A nanobody against a Streptomyces S1 motif protein

A phenylalanine on a loop of the target, an S1 motif domain-containing protein from Streptomyces, lay among the side chains of a designed nanobody. All structures and effects described here were predicted by computation, not measured.

Target sequence: MVNYEWDAVKQEFPFGAEVAGAVERVASFGIFISIEGVRRYGALADVAGMHKRDDDDSVLIWPEVGESITGVVVGHSEHNQQLKLHLT

Starting nanobody: QVKLEESGGGLVQAGGSLRLSCAASGRTTDDFIMGWFRQTPGKERELVAAILPDDGSTHYADSVKGRFTISRDNAKSTVYLQMNSLKPEDTAVYYCAAQDYGSPEDYWGPGTQVTVSS

Predicted structure:
């Protein structure tokens, strides 16, 4: 069981760090992600950080709840205590 | 708990412009991601534009980039979509949507029709 405070999560996942996780919830402008090995804190990939279809760059790829994902940290949201990811 | 209402749709000739407005009421939406989707009959809704709450950064579908501009006026609780150089392919029902940045709560407007004639 991993029990981290927010400061420890930021130190483990600095800007540019690779993150593995699973889609927890799909919403209108992004996805919420549970982070592998982290219990209390999650991540968001908003529409700027999501994949686009190979054949149409105007169409985002919307993963399903439970789907495994990887991404890189592009930010820390202090007021939400969330990682901001761009999916890889 | 948030109500969204679009306005500014209508009929316009190709090459013309329209400005859509989305007024939010209920609780504050200053911390929400807000934006626009559009849908044609028989197709899924597609993202058109979004404006993020943190730094006001914007995202556009490639099909509208350079022609559409999203903006936000927090004092009026309103998000705008300026649509220039309209094409018949832009004909759709345009929906305003809002998502709480810290949780997956979603809110949608009833939609406004935009029709672009050739």
């Amino acid at each position: 069981m991993v029990n981290y405070e927010w400061d420890a999560v930021k130190q483990e996942f600095p800007f540019g760090a690779e993150v593995a996780g699973a889609v927890e919830r799909v919403a209108s402008f992004g996805i919420f992600i549970s982070i592998e090995g982290v219990r209390r804190y999650g991540a968001l990939a908003d529409v700027a950080g999501m994949h686009k279809r190979d054949d149409d760059d105007s169409v985002l790829i919307w993963p399903e709840v439970g789907e495994s994902i990887t991404g890189v940290v592009v930010g820390h949201s202090e007021h939400n205590q969330q990682l901001k990811l761009h999916l890889t | 708990q948030v109500k969204l209402e679009e306005s500014g749709g209508g009929l316009v000739q190709a090459g013309g412009s329209l400005r859509l407005s989305c007024a939010a009421s209920g609780r504050t939406t200053d911390d929400f991601i807000m934006g626009w989707f559009r849908q044609t009959p028989g197709k899924e809704r597609e993202l058109v534009a979004a404006i993020l709450p943190d730094d006001g950064s914007t995202h556009y579908a490639d099909s509208v980039k350079g022609r559409f501009t999203i903006s936000r006026d927090n004092a009026k609780s309103t998000v705008y979509l300026q649509m220039n150089s309209l094409k018949p392919e832009d004909t759709a029902v345009y929906y305003c949507a809002a998502q709480d940045y810290g949780s997956p709560e979603d809110y949608w407007g009833p939609g406004t029709q935009v029709t672009v004639s050739s």

Numbering is sequential along each chain, and every mutation was in the binder. At the outset, target Phe29 met binder Ile33, Phe37, Leu47, Ala50, Ala97 and Gln99. From the binder's CDR3 loop, Tyr101 rested on target Leu44, Pro104 lay against target Arg25 and Phe32, and Asp106 hydrogen-bonded to target Ser28. This design was the initial template, meaning the best so far, from which each mutant was made and against which it was judged.

Phenylalanine in place of Met34, with leucine in place of Ala97, appeared detrimental to predicted binding. Ala97 had sat against target Phe29, which Met34 only grazed. The mutant could not be placed reliably, so crowding of that ring by the larger residues was only an inference.

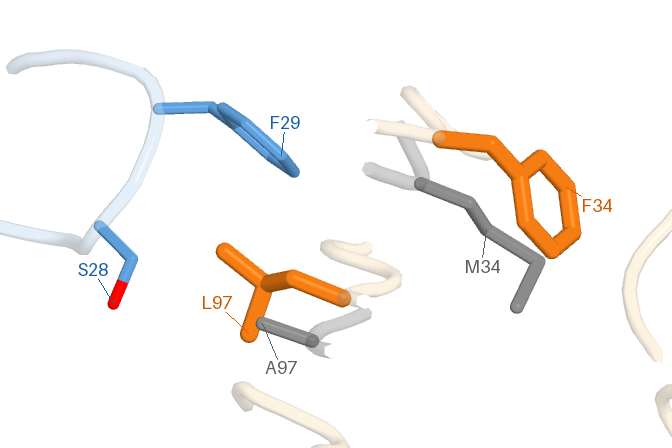
Binder Leu97 and Phe34 near target Ser28 and Phe29, with old side chains gray, new ones orange and target residues blue. The close-ups each come from a single predicted structure, whose polar contacts are dashed; the text follows the consensus of the predictions, so the two can differ.

Arginine in place of Gly35 and serine in place of Gly102 were expected to lower affinity. The glycines had lightly touched target Phe29 and Asn80, respectively. No dependable structure emerged, but a long, charged side chain plausibly fitted poorly in the nonpolar surroundings of the ring.

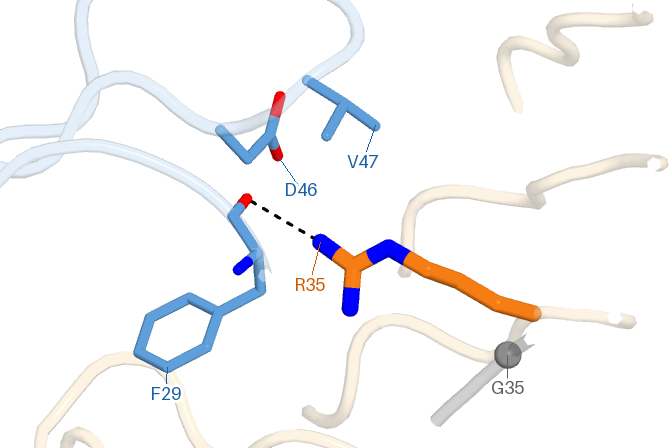
Arginine in place of Gly35, with target Phe29, Asp46 and Val47.

With tyrosine in place of Ile33, proline in place of Gly35 and glutamate in place of Asp54, the modelled grip was looser than before. Positions 33 and 35 bordered target Phe29, while Asp54 skimmed target His79. Added bulk or a proline-distorted strand could have been responsible, though the mutant's placement was uncertain.

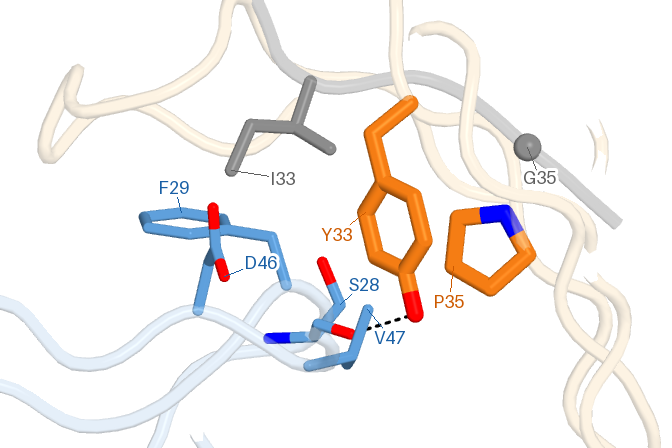
Binder Tyr33 and Pro35, with target Ser28, Phe29, Asp46 and Val47.

Valine in place of Met34 and serine in place of Gly102 appeared inconsequential for predicted binding. Val34 stayed at the fringe of target Phe29, and Ser102 settled against target Asn80. The template was kept, but the tolerance of serine here pointed to Arg35 as the likelier cause of the earlier loss.

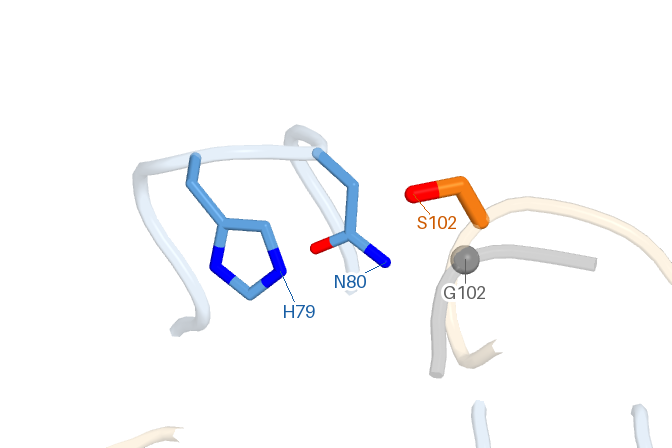
Serine in place of Gly102, with target His79 and Asn80.

Isoleucine in place of Ala50 and glutamine in place of Pro104 were expected to reduce affinity. The small alanine had adjoined target Phe29, and the proline had covered target Arg25 and Phe32. Without a trustworthy model, crowding at the first site could not be separated from lost packing at the second.

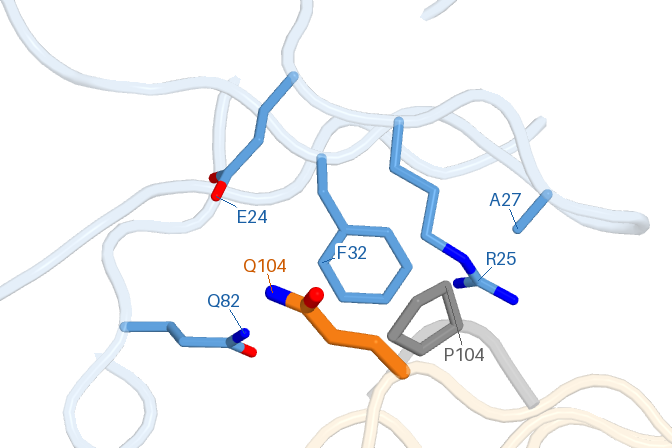
Glutamine in place of Pro104, with target Arg25, Ala27 and Phe32.

Histidine in place of Leu52, aspartate in place of Tyr101 and threonine in place of Pro104 left the computed grip no tighter or looser. His52 hydrogen-bonded to target Asp46, while Asp101 formed a salt bridge with target Lys84 and hydrogen bonds with target Asn80 and Gln82. These polar gains may have merely offset the packing lost on target Leu44 and Phe32.

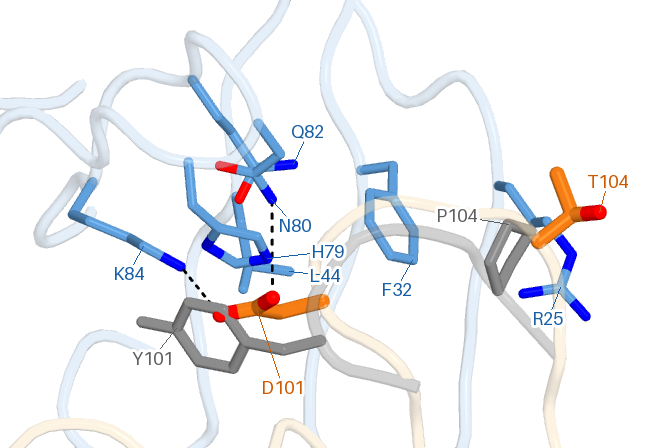
Binder Asp101 and Thr104, with target Arg25, Asn80, Gln82 and Lys84.

Glycines in place of Gln99 and Pro104, with threonine in place of Ser103, appeared neutral for predicted binding. The glutamine's hydrogen bonds to the backbone of target Ser28 and Phe29 disappeared, but the binder backbone at 103 and 104 now bonded to target Arg25. A more flexible loop may thus have compensated.

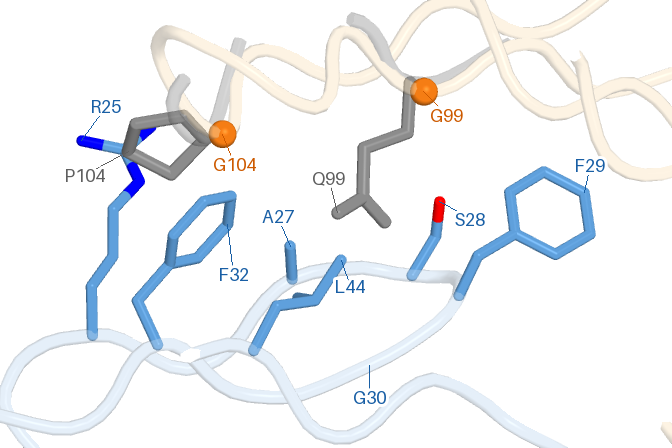
Binder Gly99 and Gly104, with target Arg25, Ser28, Phe29 and Phe32.

Valine in place of Gly35 and leucine in place of Ala97 were expected to weaken affinity. Both enlarged small residues beside target Phe29, and no convincing arrangement of the complex was found. The result again suggested little spare room around the ring.

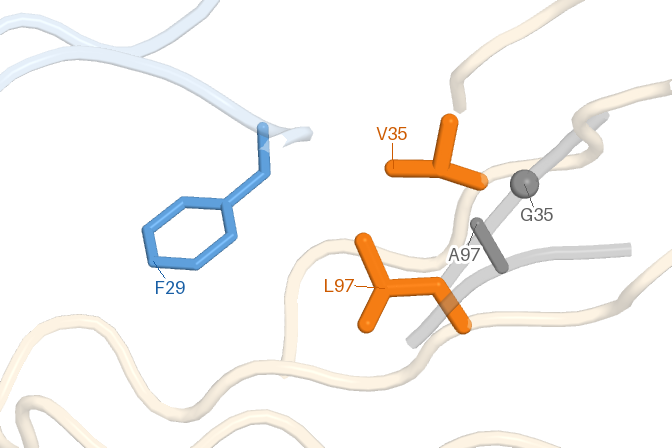
Binder Leu97 and Val35, with target Phe29.

With phenylalanine in place of Tyr101 and leucine in place of Asp106, the predicted grip loosened. Asp106 had hydrogen-bonded to both the side chain and the backbone of target Ser28. The new geometry was unresolved, but a leucine side chain cannot make such bonds.

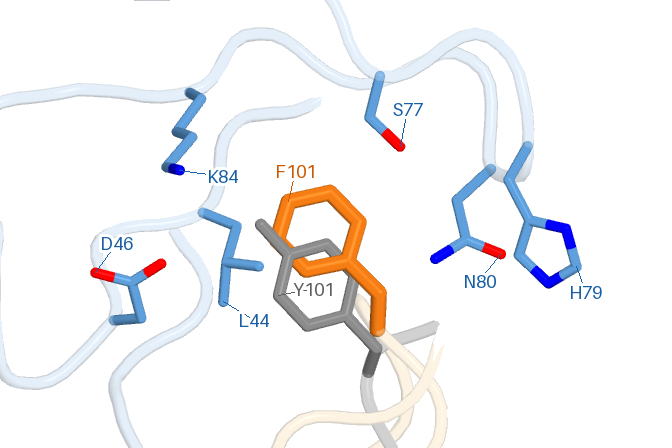
Phenylalanine in place of Tyr101, with target Leu44, Asp46 and Lys84.

Alanine in place of Asp54, phenylalanine in place of Tyr101 and aspartate in place of Ser103 appeared to leave predicted binding unchanged. Phe101 lay against target Gly30, Phe32, Leu44 and Asp46, while the other two made little or no contact. Its acceptance here cast suspicion on Leu106 in the preceding mutant.

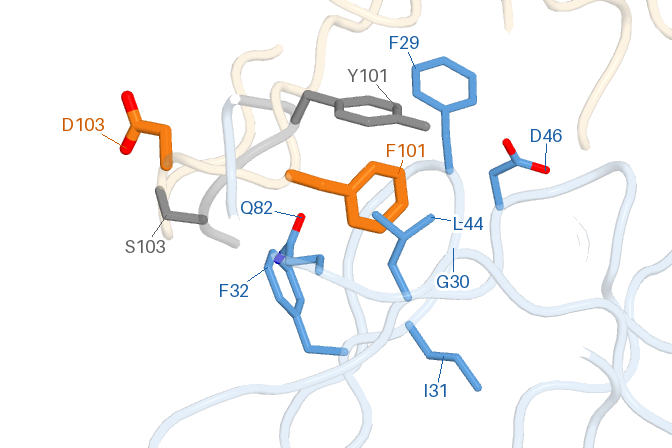
Binder Phe101 and Asp103, with target Gly30, Phe32, Leu44 and Asp46.

Phenylalanine in place of Leu52, aspartate in place of Gln99 and leucine in place of Gly102 were expected to leave affinity intact. Phe52 kept the contact with target Asp46. Asp99 retained a bond to the backbone of target Ser28 but gave up target Ala27 and Phe29, a loss perhaps balanced by Leu102 leaning on target Asn80.

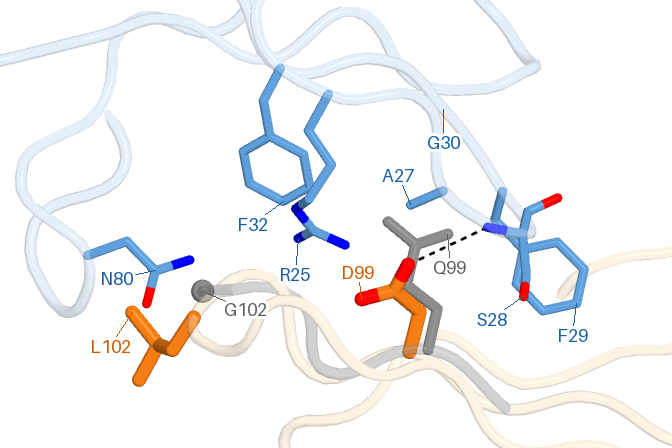
Binder Asp99 and Leu102, with target Ala27, Ser28, Phe29 and Asn80.

Histidines in place of Gly102 and Asp106 gave a looser modelled grip. The resulting contacts could not be established. This mutant also lacked the carboxylate that had faced target Ser28, a plausible cause, although the added ring near target Asn80 could have contributed.

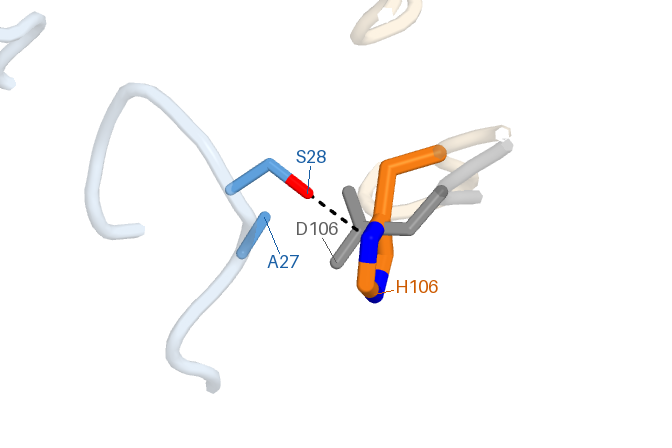
Histidine in place of Asp106, with target Ala27 and Ser28.

Leucine in place of Ile33 and asparagine in place of Asp54 appeared harmful to predicted binding. The original residues had touched target Phe29 and, faintly, target His79. Both changes were conservative, and with no reliable structure the loss went unexplained.

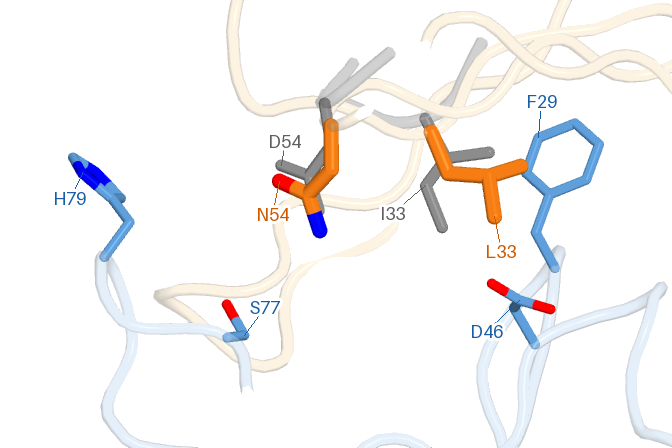
Binder Leu33 and Asn54, with target Phe29, Asp46 and His79.

Asparagine in place of Asp31 and proline in place of Asp54 were expected to raise affinity greatly, and this mutant became the template. Asn31 only brushed target His79, and Pro54 had no steady partner. Elsewhere, binder Pro104 reached target Tyr41, binder Phe37 met target Ser28, and the backbone of binder Tyr101 bonded to target Gln82. The latter two contacts had also arisen in neutral mutants, so contacts explained the gain poorly. Shedding negative charge or stiffening CDR2 might have helped, but neither mutation was tested alone.

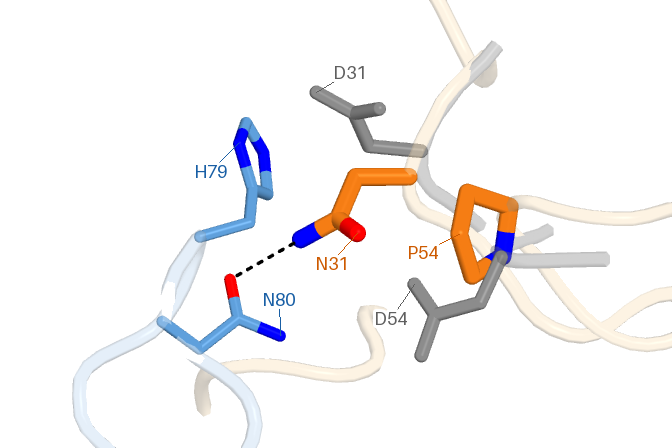
Binder Asn31 and Pro54, with target His79 and Asn80.

With arginine in place of His59 and asparagine in place of Gln99, the predicted grip was far looser than the new template's. The binder shifted. Whereas His59 had rested on target Val47, Arg59 bonded to its backbone and brought a positive charge near target Lys52. The shorter Asn99 lost the hydrogen bonds to the target backbone from Ser28 to Gly30, and binder Tyr101 left target Leu44. Repulsion and lost contacts may both have mattered.

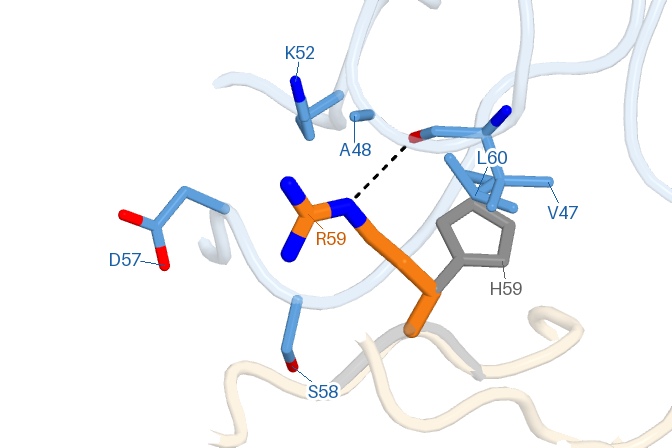
Arginine in place of His59, with the old binder laid onto the new pose, near target Val47, Lys52 and Leu60.

Arginine in place of Tyr101 and alanine in place of Pro104 appeared detrimental to computed binding. Arg101 still touched target Leu44 but lacked the hydrogen bond that the template's tyrosine made to target Asp46. Ala104 lost target Phe32 and Tyr41 and a backbone bond to target Arg25, suggesting poorer coverage of the target's strands.

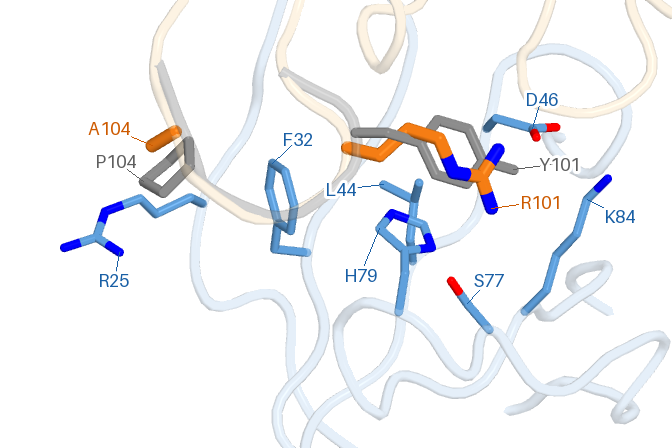
Binder Arg101 and Ala104, with target Arg25, Phe32, Leu44 and Asp46.

Serine in place of Ile33, leucine in place of Gln99 and phenylalanine in place of Pro104 were expected to raise affinity, and all were carried into the template. Ser33 still met target Phe29. Leu99 kept the packing on target Ala27 and Phe29 without the glutamine's hydrogen bonds. Phe104 retained target Arg25 and Phe32 and, though leaving target Tyr41, spread across target Ala27, Gly30, Ile31 and Leu44. An aromatic ring plausibly suited this largely nonpolar patch, but its share of the gain was not isolated.

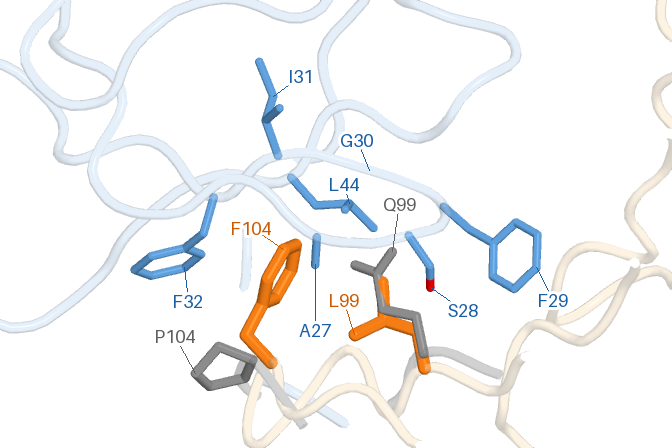
Binder Phe104 and Leu99, with target Ala27, Phe29, Ile31, Phe32 and Leu44.

Glycines in place of Leu99 and Phe104, with serine in place of Gly102, made the modelled grip far looser. Only glancing contacts remained where the two side chains had covered the target, and binder Tyr101 lost its backbone bond to target Gln82. Since Ser102 had been tolerated before, lost nonpolar packing was the likelier cause. The same glycines had been part of a neutral mutant of the starting design, which perhaps had less to lose.

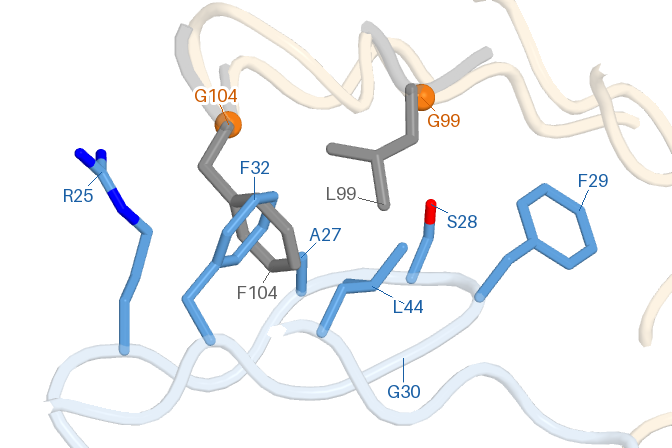
Binder Gly104 and Gly99, with target Arg25, Ala27, Phe29 and Phe32.

The best design therefore carried Asn31, Ser33, Pro54, Leu99 and Phe104. Its predicted binding was far better than that of the starting nanobody, and its interface was modelled with moderate confidence.

Final nanobody: QVKLEESGGGLVQAGGSLRLSCAASGRTTDNFSMGWFRQTPGKERELVAAILPPDGSTHYADSVKGRFTISRDNAKSTVYLQMNSLKPEDTAVYYCAALDYGSFEDYWGPGTQVTVSS

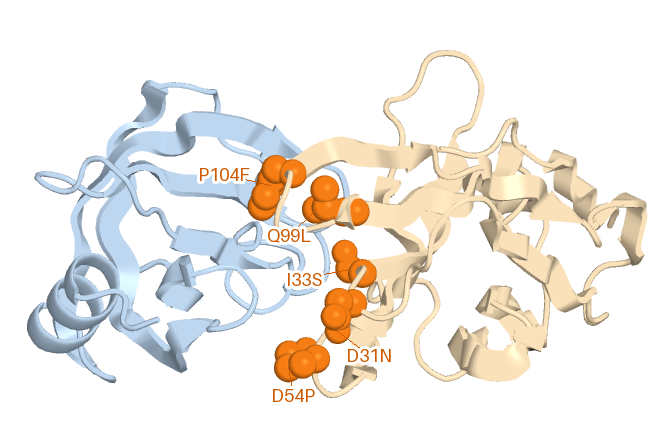
The final complex, with the target pale blue, the binder pale orange and side chains that differ from the start as orange spheres.

The predictions favored a close, mostly nonpolar enclosure for target Phe29, formed by binder Ser33, Phe37, Leu47, Ala50, Ala97 and Leu99, with binder Leu47, Leu52 and His59 against target Val47. In CDR3 they favored a broad aromatic side chain at 104 over target Phe32 and its neighbors, together with leucine at 99, and aspartate at 106 to bond with target Ser28. Binder Tyr101 covered target Leu44, although phenylalanine and aspartate were each tolerated there in some company, and binder Glu105 formed a salt bridge with target Arg25. At the rim, the uncharged pair Asn31 and Pro54 was preferred to the binder's original aspartates. The changes to avoid, each inferred from combined mutations, were larger side chains at binder positions 35, 50 and 97, loss of the aspartate at 106, a positive charge at 59 beside target Lys52, and removal of the nonpolar side chains of Leu99 and Phe104.